Interviewer: What surface of the target does the binder cover? The target is an OB domain-containing protein from Methanocella paludicola, and the binder is an antibody Fv with a heavy and a light chain. These are the starting sequences, with residues numbered sequentially along each chain.
Target: MSQVVRRSLQKFYSKKLNKPRVYVGRLGDISFYRKKDGYRVLVSDVSLETGEPIADHLWIRSEVLPQTMGLTIGDIIRFTGIVQNYRKEDGSMDFGVDVVQESFAKGVMAI
Starting antibody: VH: QVHLQQSGAELMKPGASVKISCKATGYDFNYFFMEWVKQRPGHGLEWLGEIGPKNGETHYNEKFKGKATFTTDTSSNTAYMQLSSLTSEDSAVYYCSRHGPRYGMDYWGQGTSVTVSS VL: DIVMTQATPSIPVTPGESVSISCRSNKSLLNYRGYYRLYWFLQRPGQSPRLLIFRVSNRASGVPDRFSGSGSGTAFTLRISRVEAADVGIYFCLQVLDDPFTFGAGTKLELK

In silico complex, binder last:
């Protein structure tokens, strides 16, 4: 995750209130996180549903496969995500987006 | 419906090898690890290891490394475990179980009994 | 290796009673994402294990609400209220924090 993407996500993080937000992007590859702790879902051309650009590429964490919601790799998708703070294996801290519940759905790219 | 169907019981001689199958239906085989578990009376449940079908990634319990070998055939959605150089210690019921990130080991096969006669 | 201890091998119970089954680990089961990698299973006689509880306290699909889990750190409890005859069998805890995954030795629930 690039420095620009990290700064964009950091502004959404709050220790007291972690507000859900709706994102839109193109569904890409899916892989496991370490120790089967979730799926890493690649989403490209990511924006908020309001149109604000977030990232060219973003790996998000989900416990649910998008395919179980009828989605296919290459689809435009929308999802509700929460920015989380987590510790990487090297002990450093980073920000990621965790998918809320089973919120994957077909999406439309913002104009 | 998620279902894991294991191959039938095996009666084996010491020193032989056996291959147990676990055929998966009702879910996307490539996106769940397959776990293998051994159960003997008086010894509880022992995790043998796992295989990820998408890339063939394996993790073995060191205790069973060299004894058990995991493979998959993604075209038939089937996981396999081979046990080599069988001894009486290998007489057990062997289970496959899928492992996903949210629910863990939520579906199990019916078990395959392996008996190694002396 | 993480050692999982179920100190009580057998618990006799009368239908309608409540029972608690304990499980301890020799290491915290908390993962880097902030949740515990602890699971509970029931194996009824002649059957495969069945998932009851995932991540300490969450019931698997189809598991009645009289089953509940709790705990943190290294100490975990499965509680069964209003035990029924169908609840007899062996209850196992499992950790999946580190390889090798390890089960507790089991606690057998029996009528009487």
């Amino acid at each position: 995750m690039s420095q620009v993407v990290r700064r964009s996500l950091q502004k959404f993080y709050s220790k007291k209130l972690n507000k859900p937000r709706v994102y839109v992007g193109r569904l890409g590859d899916i892989s496991f996180y370490r120790k089967k702790d979730g799926y890493r879902v690649l989403v490209s051309d990511v924006s908020l549903e309001t149109g604000e650009p977030i990232a060219d590429h973003l790996w998000i964490r989900s416990e649910v496969l998008p395919q179980t919601m009828g989605l296919t790799i290459g689809d435009i998708i929308r999802f509700t995500g929460i920015v989380q703070n987590y510790r990487k294996e090297d002990g450093s801290m980073d920000f990621g987006v965790d998918v809320v519940q089973e919120s994957f759905a077909k999406g439309v790219m913002a104009i | 419906q998620v279902h894991l169907q294991q191959s039938g019981a095996e009666l084996m001689k010491p020193g032989a090898s056996v291959k147990i199958s676990c055929k998966a239906t009702g879910y996307d085989f490539n996106y769940f690890f397959m776990e293998w578990v051994k159960q003997r009376p008086g010894h509880g449940l022992e995790w043998l290891g796992e295989i990820g079908p998408k890339n063939g990634e394996t993790h073995y319990n060191e205790k069973f490394k060299g004894k058990a070998t995991f493979t998959t055939d993604t075209s038939s959605n089937t996981a396999y475990m081979q046990l080599s150089s069988l001894t009486s210690e290998d007489s057990a019921v062997y289970y496959c179980s899928r492992h996903g990130p949210r629910y863990g080991m939520d579906y199990w096969g019916q078990g395959t009994s392996v008996t190694v006669s002396s | 290796d993480i050692v999982m201890t179920q100190a009580t091998p057998s618990i006799p119970v009368t239908p309608g009673e409540s029972v608690s089954i304990s499980c301890r680990s020799n290491k915290s089961l908390l993962n880097y994402r902030g949740y515990y990698r602890l699971y509970w299973f029931l194996q009824r006689p002649g059957q495969s294990p069945r998932l009851l509880i995932f991540r300490v306290s969450n019931r698997a699909s189809g598991v009645p609400d009289r089953f509940s889990g709790s705990g943190s750190g290294t100490a975990f409890t499965l509680r069964i209220s209003r035990v029924e005859a169908a609840d007899v069998g062996i209850y196992f805890c499992l950790q999946v924090l580190d390889d090798p995954f390890t089960f507790g030795a089991g606690t057998k629930l029996e009528l009487k």

Designer: It covers a patch of strands and loops with two characters. One part is greasy: the target's I30, F32, Y39 and L65. The other is charged, with acidic D29, D37, E63 and E102 close to basic K35, K36 and R61. In the starting model, heavy Y31, F32, F33 and P101 sit on the greasy part and the target's K35-to-G38 loop. Heavy K54 pairs with the target's D29, heavy R102 and light R55 with its E63, and light R37 with its D37. All of this is computed: the structures are models, and whether a swap helps, hurts or does nothing is also a calculation, not a measurement.

Interviewer: Start with light N31->F, in CDR-L1. What does it do to the strength of the complex?

Designer: Nothing notable, by prediction, so the starting design remains the current lead. N31 makes only marginal contact with the target's D37. F31 rests against D37 more fully, and heavy P101 picks up contact with the target's E63. In exchange, light Y35 loses its packing on D37, and light R37 loses its salt bridge there. A likely reason for the level result is that a nonpolar ring gains little from a charged aspartate, while an arginine nearby gives up a charge pair.

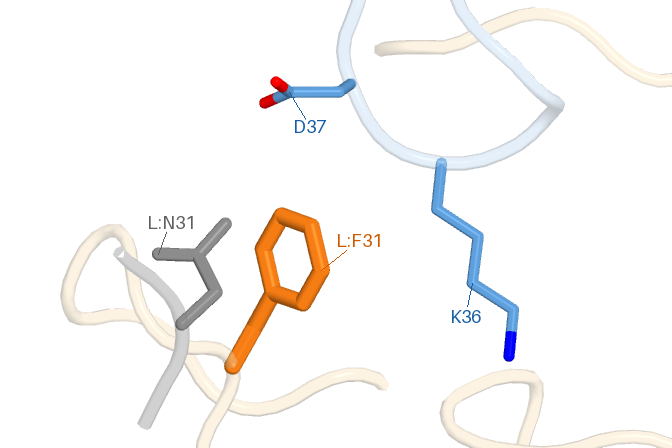
Close-up of light N31->F near the target's K36 and D37, with the old side chain in gray, the new one in orange and the target's residues in blue. Here and below, any dashes link polar atoms that lie close in one sampled model; the description keeps to bonds found in a majority of the models.

Interviewer: True or false: heavy H99->Y, in CDR-H3, would boost the binder's affinity for the target.

Designer: True, predicted affinity goes up, and this variant becomes the current lead. H99 has no steady contact with the target. Y99 lies against the target's K36, and its side chain hydrogen-bonds to the K36 backbone. Light D99 also gains a salt bridge with K36. There are costs: light Y35 loses some of its contact with the target's D37, and light R37 loses its salt bridge to it. The gain probably comes from tyrosine offering both a broad ring and a polar hydroxyl where histidine was idle.

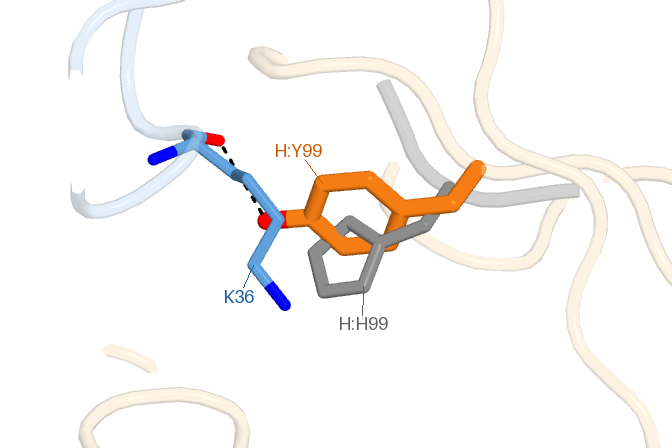
Close-up of heavy H99->Y beside the target's K36.

Interviewer: I only have budget for variants that improve binding. Does the double swap heavy K54->L with heavy P101->S qualify?

Designer: It doesn't; predicted binding goes down by a large margin, and the current lead stays. K54, in CDR-H2, forms a salt bridge with the target's D29 and hydrogen-bonds to the backbone of I30. P101, in CDR-H3, nestles among the target's F32, D37, G38 and Y39. The model doesn't place the variant reliably, so its new contacts can't be read. Leucine can't replace lysine's charge opposite D29, which is a plausible part of the loss, but this variant can't divide the blame between the two swaps.

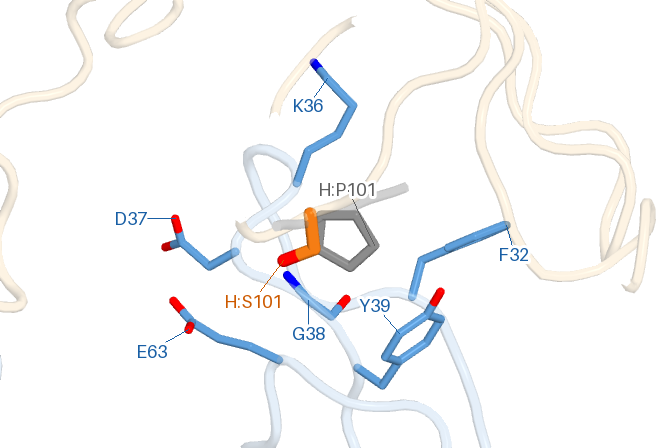
Close-up of heavy P101->S, with the target's F32, K36, D37, G38, Y39 and E63.

Interviewer: Is complex formation with the target favoured or disfavoured by heavy Y31->L together with light Y35->Q?

Designer: Disfavoured, according to the prediction, so the lead is unchanged. In CDR-H1, L31 keeps what Y31 had: packing on the target's I30 and L65, plus a hydrogen bond from its own backbone to Y39. The visible change is in CDR-L1. There, Y35 hydrogen-bonds to the backbone of the target's D37 and to R61, while Q35 bonds to E63 instead. Light R33 also loses its hydrogen bond to the target's Y86. Those lost polar contacts may explain the drop, but the swaps came together, so neither can be singled out.

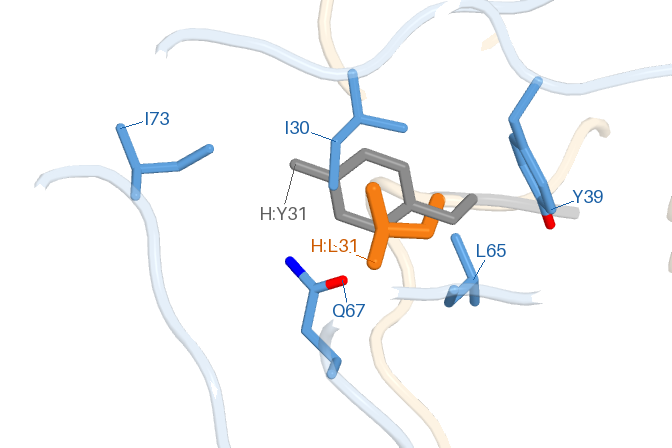
Close-up of heavy Y31->L, with the target's I30, Y39, L65, Q67 and I73.

Interviewer: Back to CDR-L1, this time with light R33->Y alone. What does it do to the strength of the complex?

Designer: Nothing notable is predicted, and the lead holds. R33 is in a mixed position. It has a salt bridge with the target's D98 and touches Y86, but it also sits close to R61, which carries the same positive charge. Y33 gives up the salt bridge and the Y86 contacts, and packs on the target's D37 and R61. The likely reading is that relief from the arginine-arginine repulsion roughly pays for the lost charge pair.

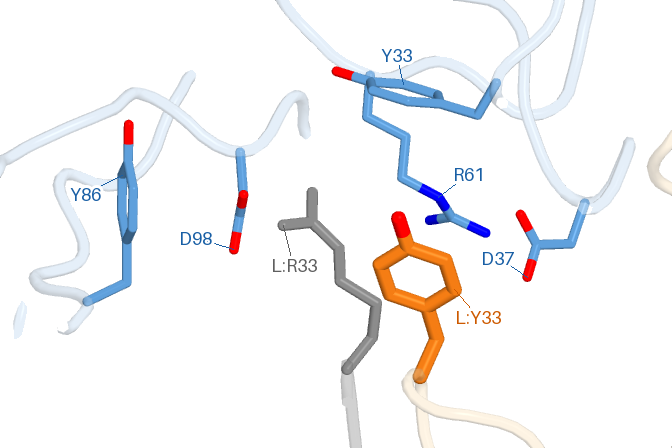
Close-up of light R33->Y, with the target's Y33, D37, R61, Y86 and D98.

Interviewer: True or false: heavy Y31->I would boost the binder's affinity for the target.

Designer: False; predicted affinity goes down, and far down. The lead keeps its tyrosine. Y31 packs on the target's I30 and L65, and its backbone hydrogen-bonds to Y39. With I31 the modelled complex is too uncertain to say which contacts survive. Isoleucine is greasy enough for this spot, so the likelier problem is the loss of the aromatic ring and its reach.

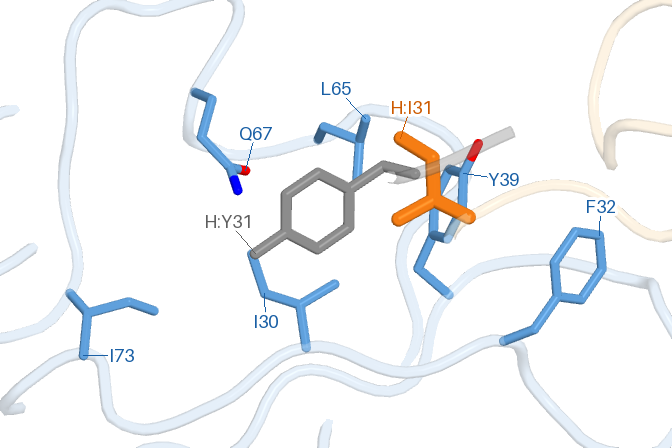
Close-up of heavy Y31->I, with the target's I30, F32, Y39, L65, Q67 and I73.

Interviewer: My budget still covers only improvements. Does heavy R102->F, in CDR-H3, qualify?

Designer: It doesn't; predicted binding falls sharply, and the lead stands. R102 faces an acidic corner of the target, where it packs on E63 and forms salt bridges with both E63 and E102. The variant has no dependable modelled pose, so F102's own contacts are unknown. The probable reason is charge: phenylalanine has none to offer two glutamates.

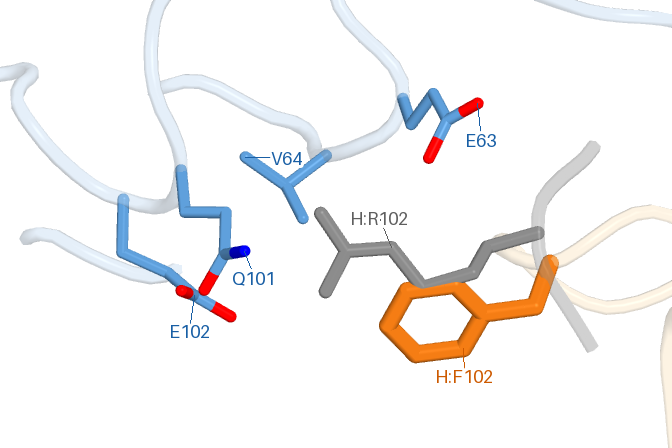
Close-up of heavy R102->F, with the variant laid onto the earlier design's pose, near the target's E63, V64, Q101 and E102.

Interviewer: Is complex formation favoured or disfavoured by heavy Y31->W, which keeps an aromatic ring at that position?

Designer: Disfavoured, the prediction says, though less severely than with isoleucine. The current lead is retained. W31 actually touches more of the target than Y31 does, adding S31, F32 and Y39 to I30 and L65, and the backbone bond to Y39 survives. But heavy K54 loses both its salt bridge with the target's D29 and its bond to the I30 backbone, and heavy Y99 loses its bond to the K36 backbone. Tryptophan's extra bulk probably disturbs these neighbours, at a cost greater than the added packing.

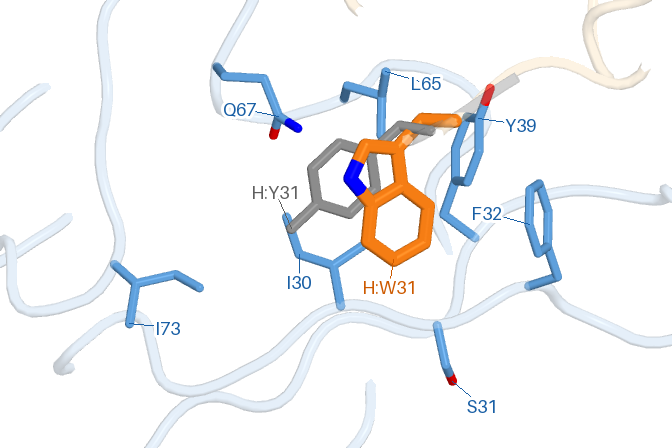
Close-up of heavy Y31->W, with the target's I30, S31, F32, Y39, L65, Q67 and I73.

Interviewer: And a charged residue there, heavy Y31->K? What does that do to the strength of the complex?

Designer: It weakens it greatly, by prediction, so Y31 remains in the lead. Here too the model gives no trustworthy placement, and the contacts of K31 can't be described. What is known is the setting Y31 occupies, against the target's I30 and L65. A positively charged side chain is likely a poor match for those two nonpolar ones.

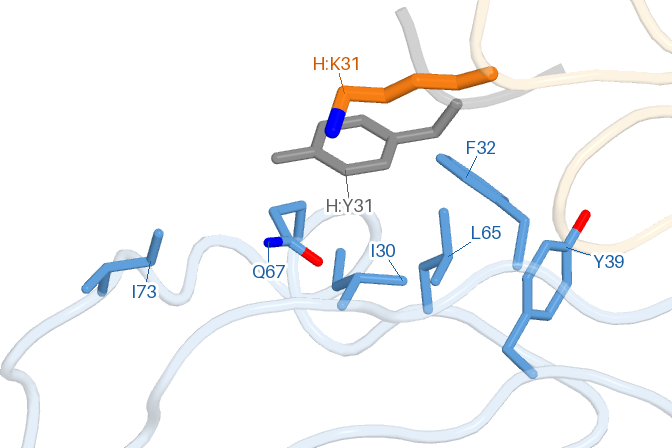
Close-up of heavy Y31->K, with the target's I30, F32, Y39, L65, Q67 and I73.

Interviewer: True or false: light Y32->E, in CDR-L1, would boost the binder's affinity for the target.

Designer: False; predicted affinity stays level, and the lead doesn't change. Y32 hydrogen-bonds to the target's D37. E32 finds no lasting contact, and its neighbour light R33 loses its contacts with the target's Y86. Since the result barely moves despite those losses, the Y32 bond probably contributes little.

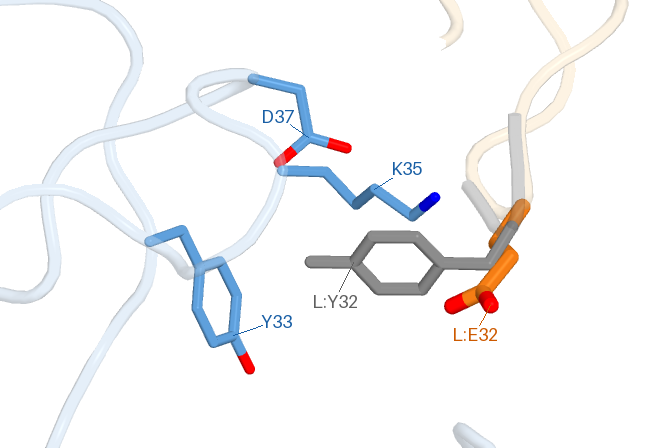
Close-up of light Y32->E, with the target's Y33, K35 and D37.

Interviewer: Does light L97->H, in CDR-L3, qualify for a budget reserved for better binders?

Designer: It doesn't; binding is predicted to be flat, and the lead carries on as it was. L97 only grazes the target's K35, and H97 does the same. Elsewhere, light R33 gains a salt bridge with the target's D37, without a visible benefit overall. The position is probably too peripheral for this change of side chain to matter.

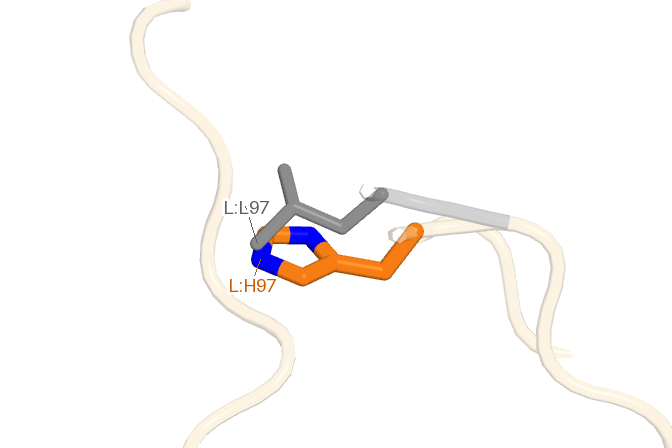
Close-up of light L97->H, where no target residue is close enough to be drawn.

Interviewer: Is complex formation favoured or disfavoured by heavy F32->Y combined with light V56->A?

Designer: Neither; formation is predicted to be unaffected, and the lead stays put. Heavy F32, in CDR-H1, packs on the target's L65, and Y32 does the same. Light V56, in CDR-L2, has no steady target contact, and neither does A56. Light R33 loses its packing on the target's Y86. The flat result makes sense if tyrosine's ring simply stands in for phenylalanine's, though the pair was judged only as a whole.

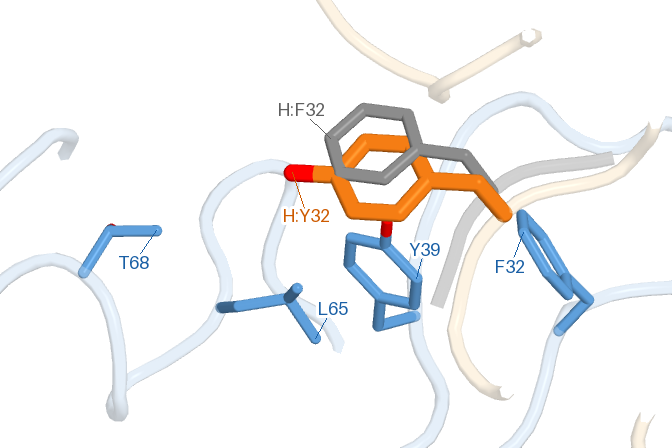
Close-up of heavy F32->Y, with the target's F32, Y39, L65 and T68.

Interviewer: Now heavy F32->Y with light R33->Y. What does this pair do to the strength of the complex?

Designer: It strengthens it, by prediction, and the variant becomes the current lead, carrying both swaps on top of heavy Y99. Heavy Y32 still packs on the target's L65. Light Y33 packs on the target's D37, R61 and Y86, whereas R33 had a salt bridge with D98 but sat near the like-charged R61. Removing that repulsion may help, yet R33->Y alone came out level. The contacts don't show why the pair does better, so the credit belongs to the combination.

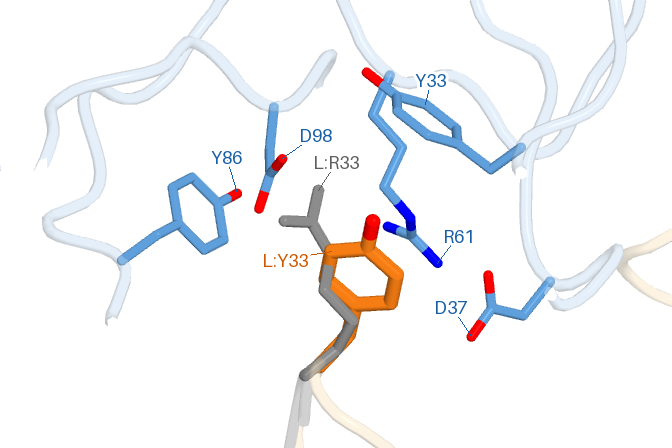
Close-up of light R33->Y, with the target's Y33, D37, R61, Y86 and D98.

Interviewer: True or false: heavy G52->L, in CDR-H2, would boost the binder's affinity for the target.

Designer: True, predicted affinity goes up, and L52 joins the current lead. G52 has no side chain to speak of and no steady contact with the target. L52 packs on the target's F32. The likely reason is simple: a greasy side chain now meets an aromatic ring that glycine left uncovered.

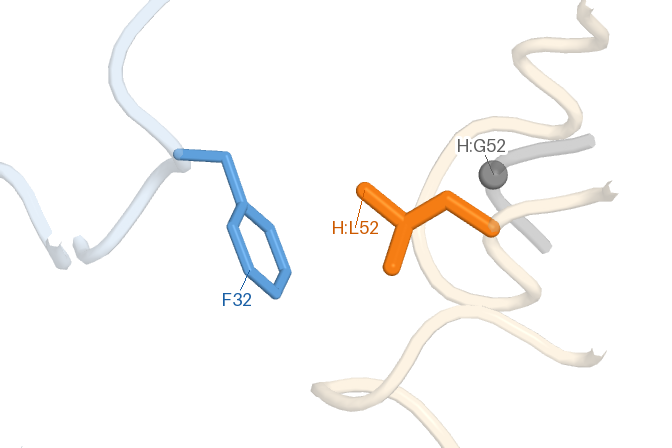
Close-up of heavy G52->L beside the target's F32.

Interviewer: Take heavy P101->S by itself, on this lead. Does it qualify as an improvement?

Designer: It doesn't; predicted binding drops by a large margin, and the lead keeps P101. S101 isn't short of contacts: its side chain hydrogen-bonds to the backbone of the target's D37 and G38, and it still packs on Y39. But it loses the packing on the target's F32, and heavy Y99 loses its bond to the K36 backbone. Proline's nonpolar bulk probably matters more here than the polar bonds serine gains. This also makes P101->S a likely contributor to the failure of the earlier pair with K54->L.

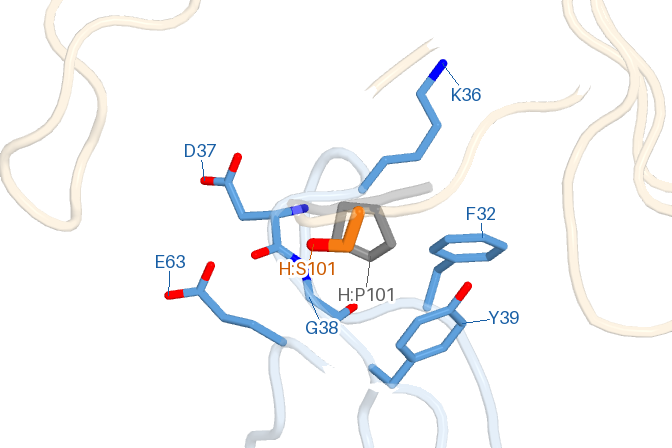
Close-up of heavy P101->S, with the target's F32, K36, D37, G38, Y39 and E63.

Interviewer: Which design comes out on top, and how does it compare with the start?

Designer: The best is the lead carrying heavy F32->Y, G52->L and H99->Y with light R33->Y. It is predicted to be far better than the starting design, with moderate confidence in its modelled interface.
Final antibody: VH: QVHLQQSGAELMKPGASVKISCKATGYDFNYYFMEWVKQRPGHGLEWLGEILPKNGETHYNEKFKGKATFTTDTSSNTAYMQLSSLTSEDSAVYYCSRYGPRYGMDYWGQGTSVTVSS VL: DIVMTQATPSIPVTPGESVSISCRSNKSLLNYYGYYRLYWFLQRPGQSPRLLIFRVSNRASGVPDRFSGSGSGTAFTLRISRVEAADVGIYFCLQVLDDPFTFGAGTKLELK

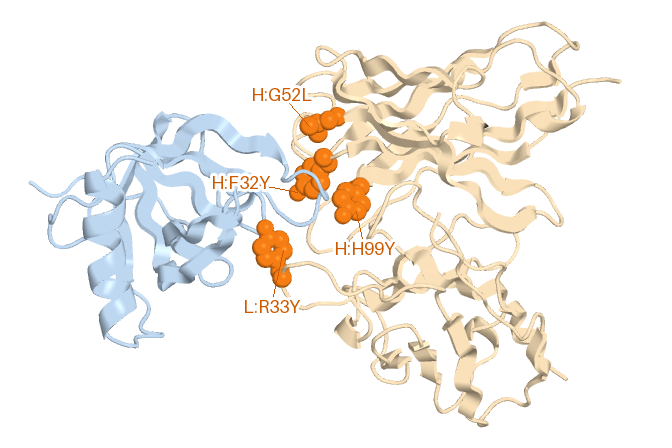
The whole final complex, with the target in pale blue, the binder in pale orange and the side chains that differ from the start as orange spheres.

Interviewer: So what does this target want from a binder?

Designer: The predictions favor a heavy chain that matches greasy to greasy and charge to opposite charge. At heavy 31, keep tyrosine over the target's I30 and L65: isoleucine and lysine do much worse, tryptophan does worse, and leucine was tried only in a losing pair. At heavy 101, keep proline's compact nonpolar shape against F32 and Y39, and avoid serine. At heavy 102, keep arginine for E63 and E102, and avoid an uncharged ring. Heavy 99 favors tyrosine against K36, and heavy 52 favors leucine against F32.

Other positions carry more doubt. Heavy K54 has a sensible partner in the target's D29, but its replacement was tested only alongside P101->S. Tyrosines at heavy 32 and light 33 are favored together, with no proof that either suffices. Light Y35 is worth keeping for its bonds to D37 and R61, though its swap was never isolated. Light 31, 32 and 97 tolerate the changes tried, so they look like poor places to seek large gains. Above all, avoid judging a swap by how much it touches: W31 and S101 both make new contacts, and both are predicted to bind less well.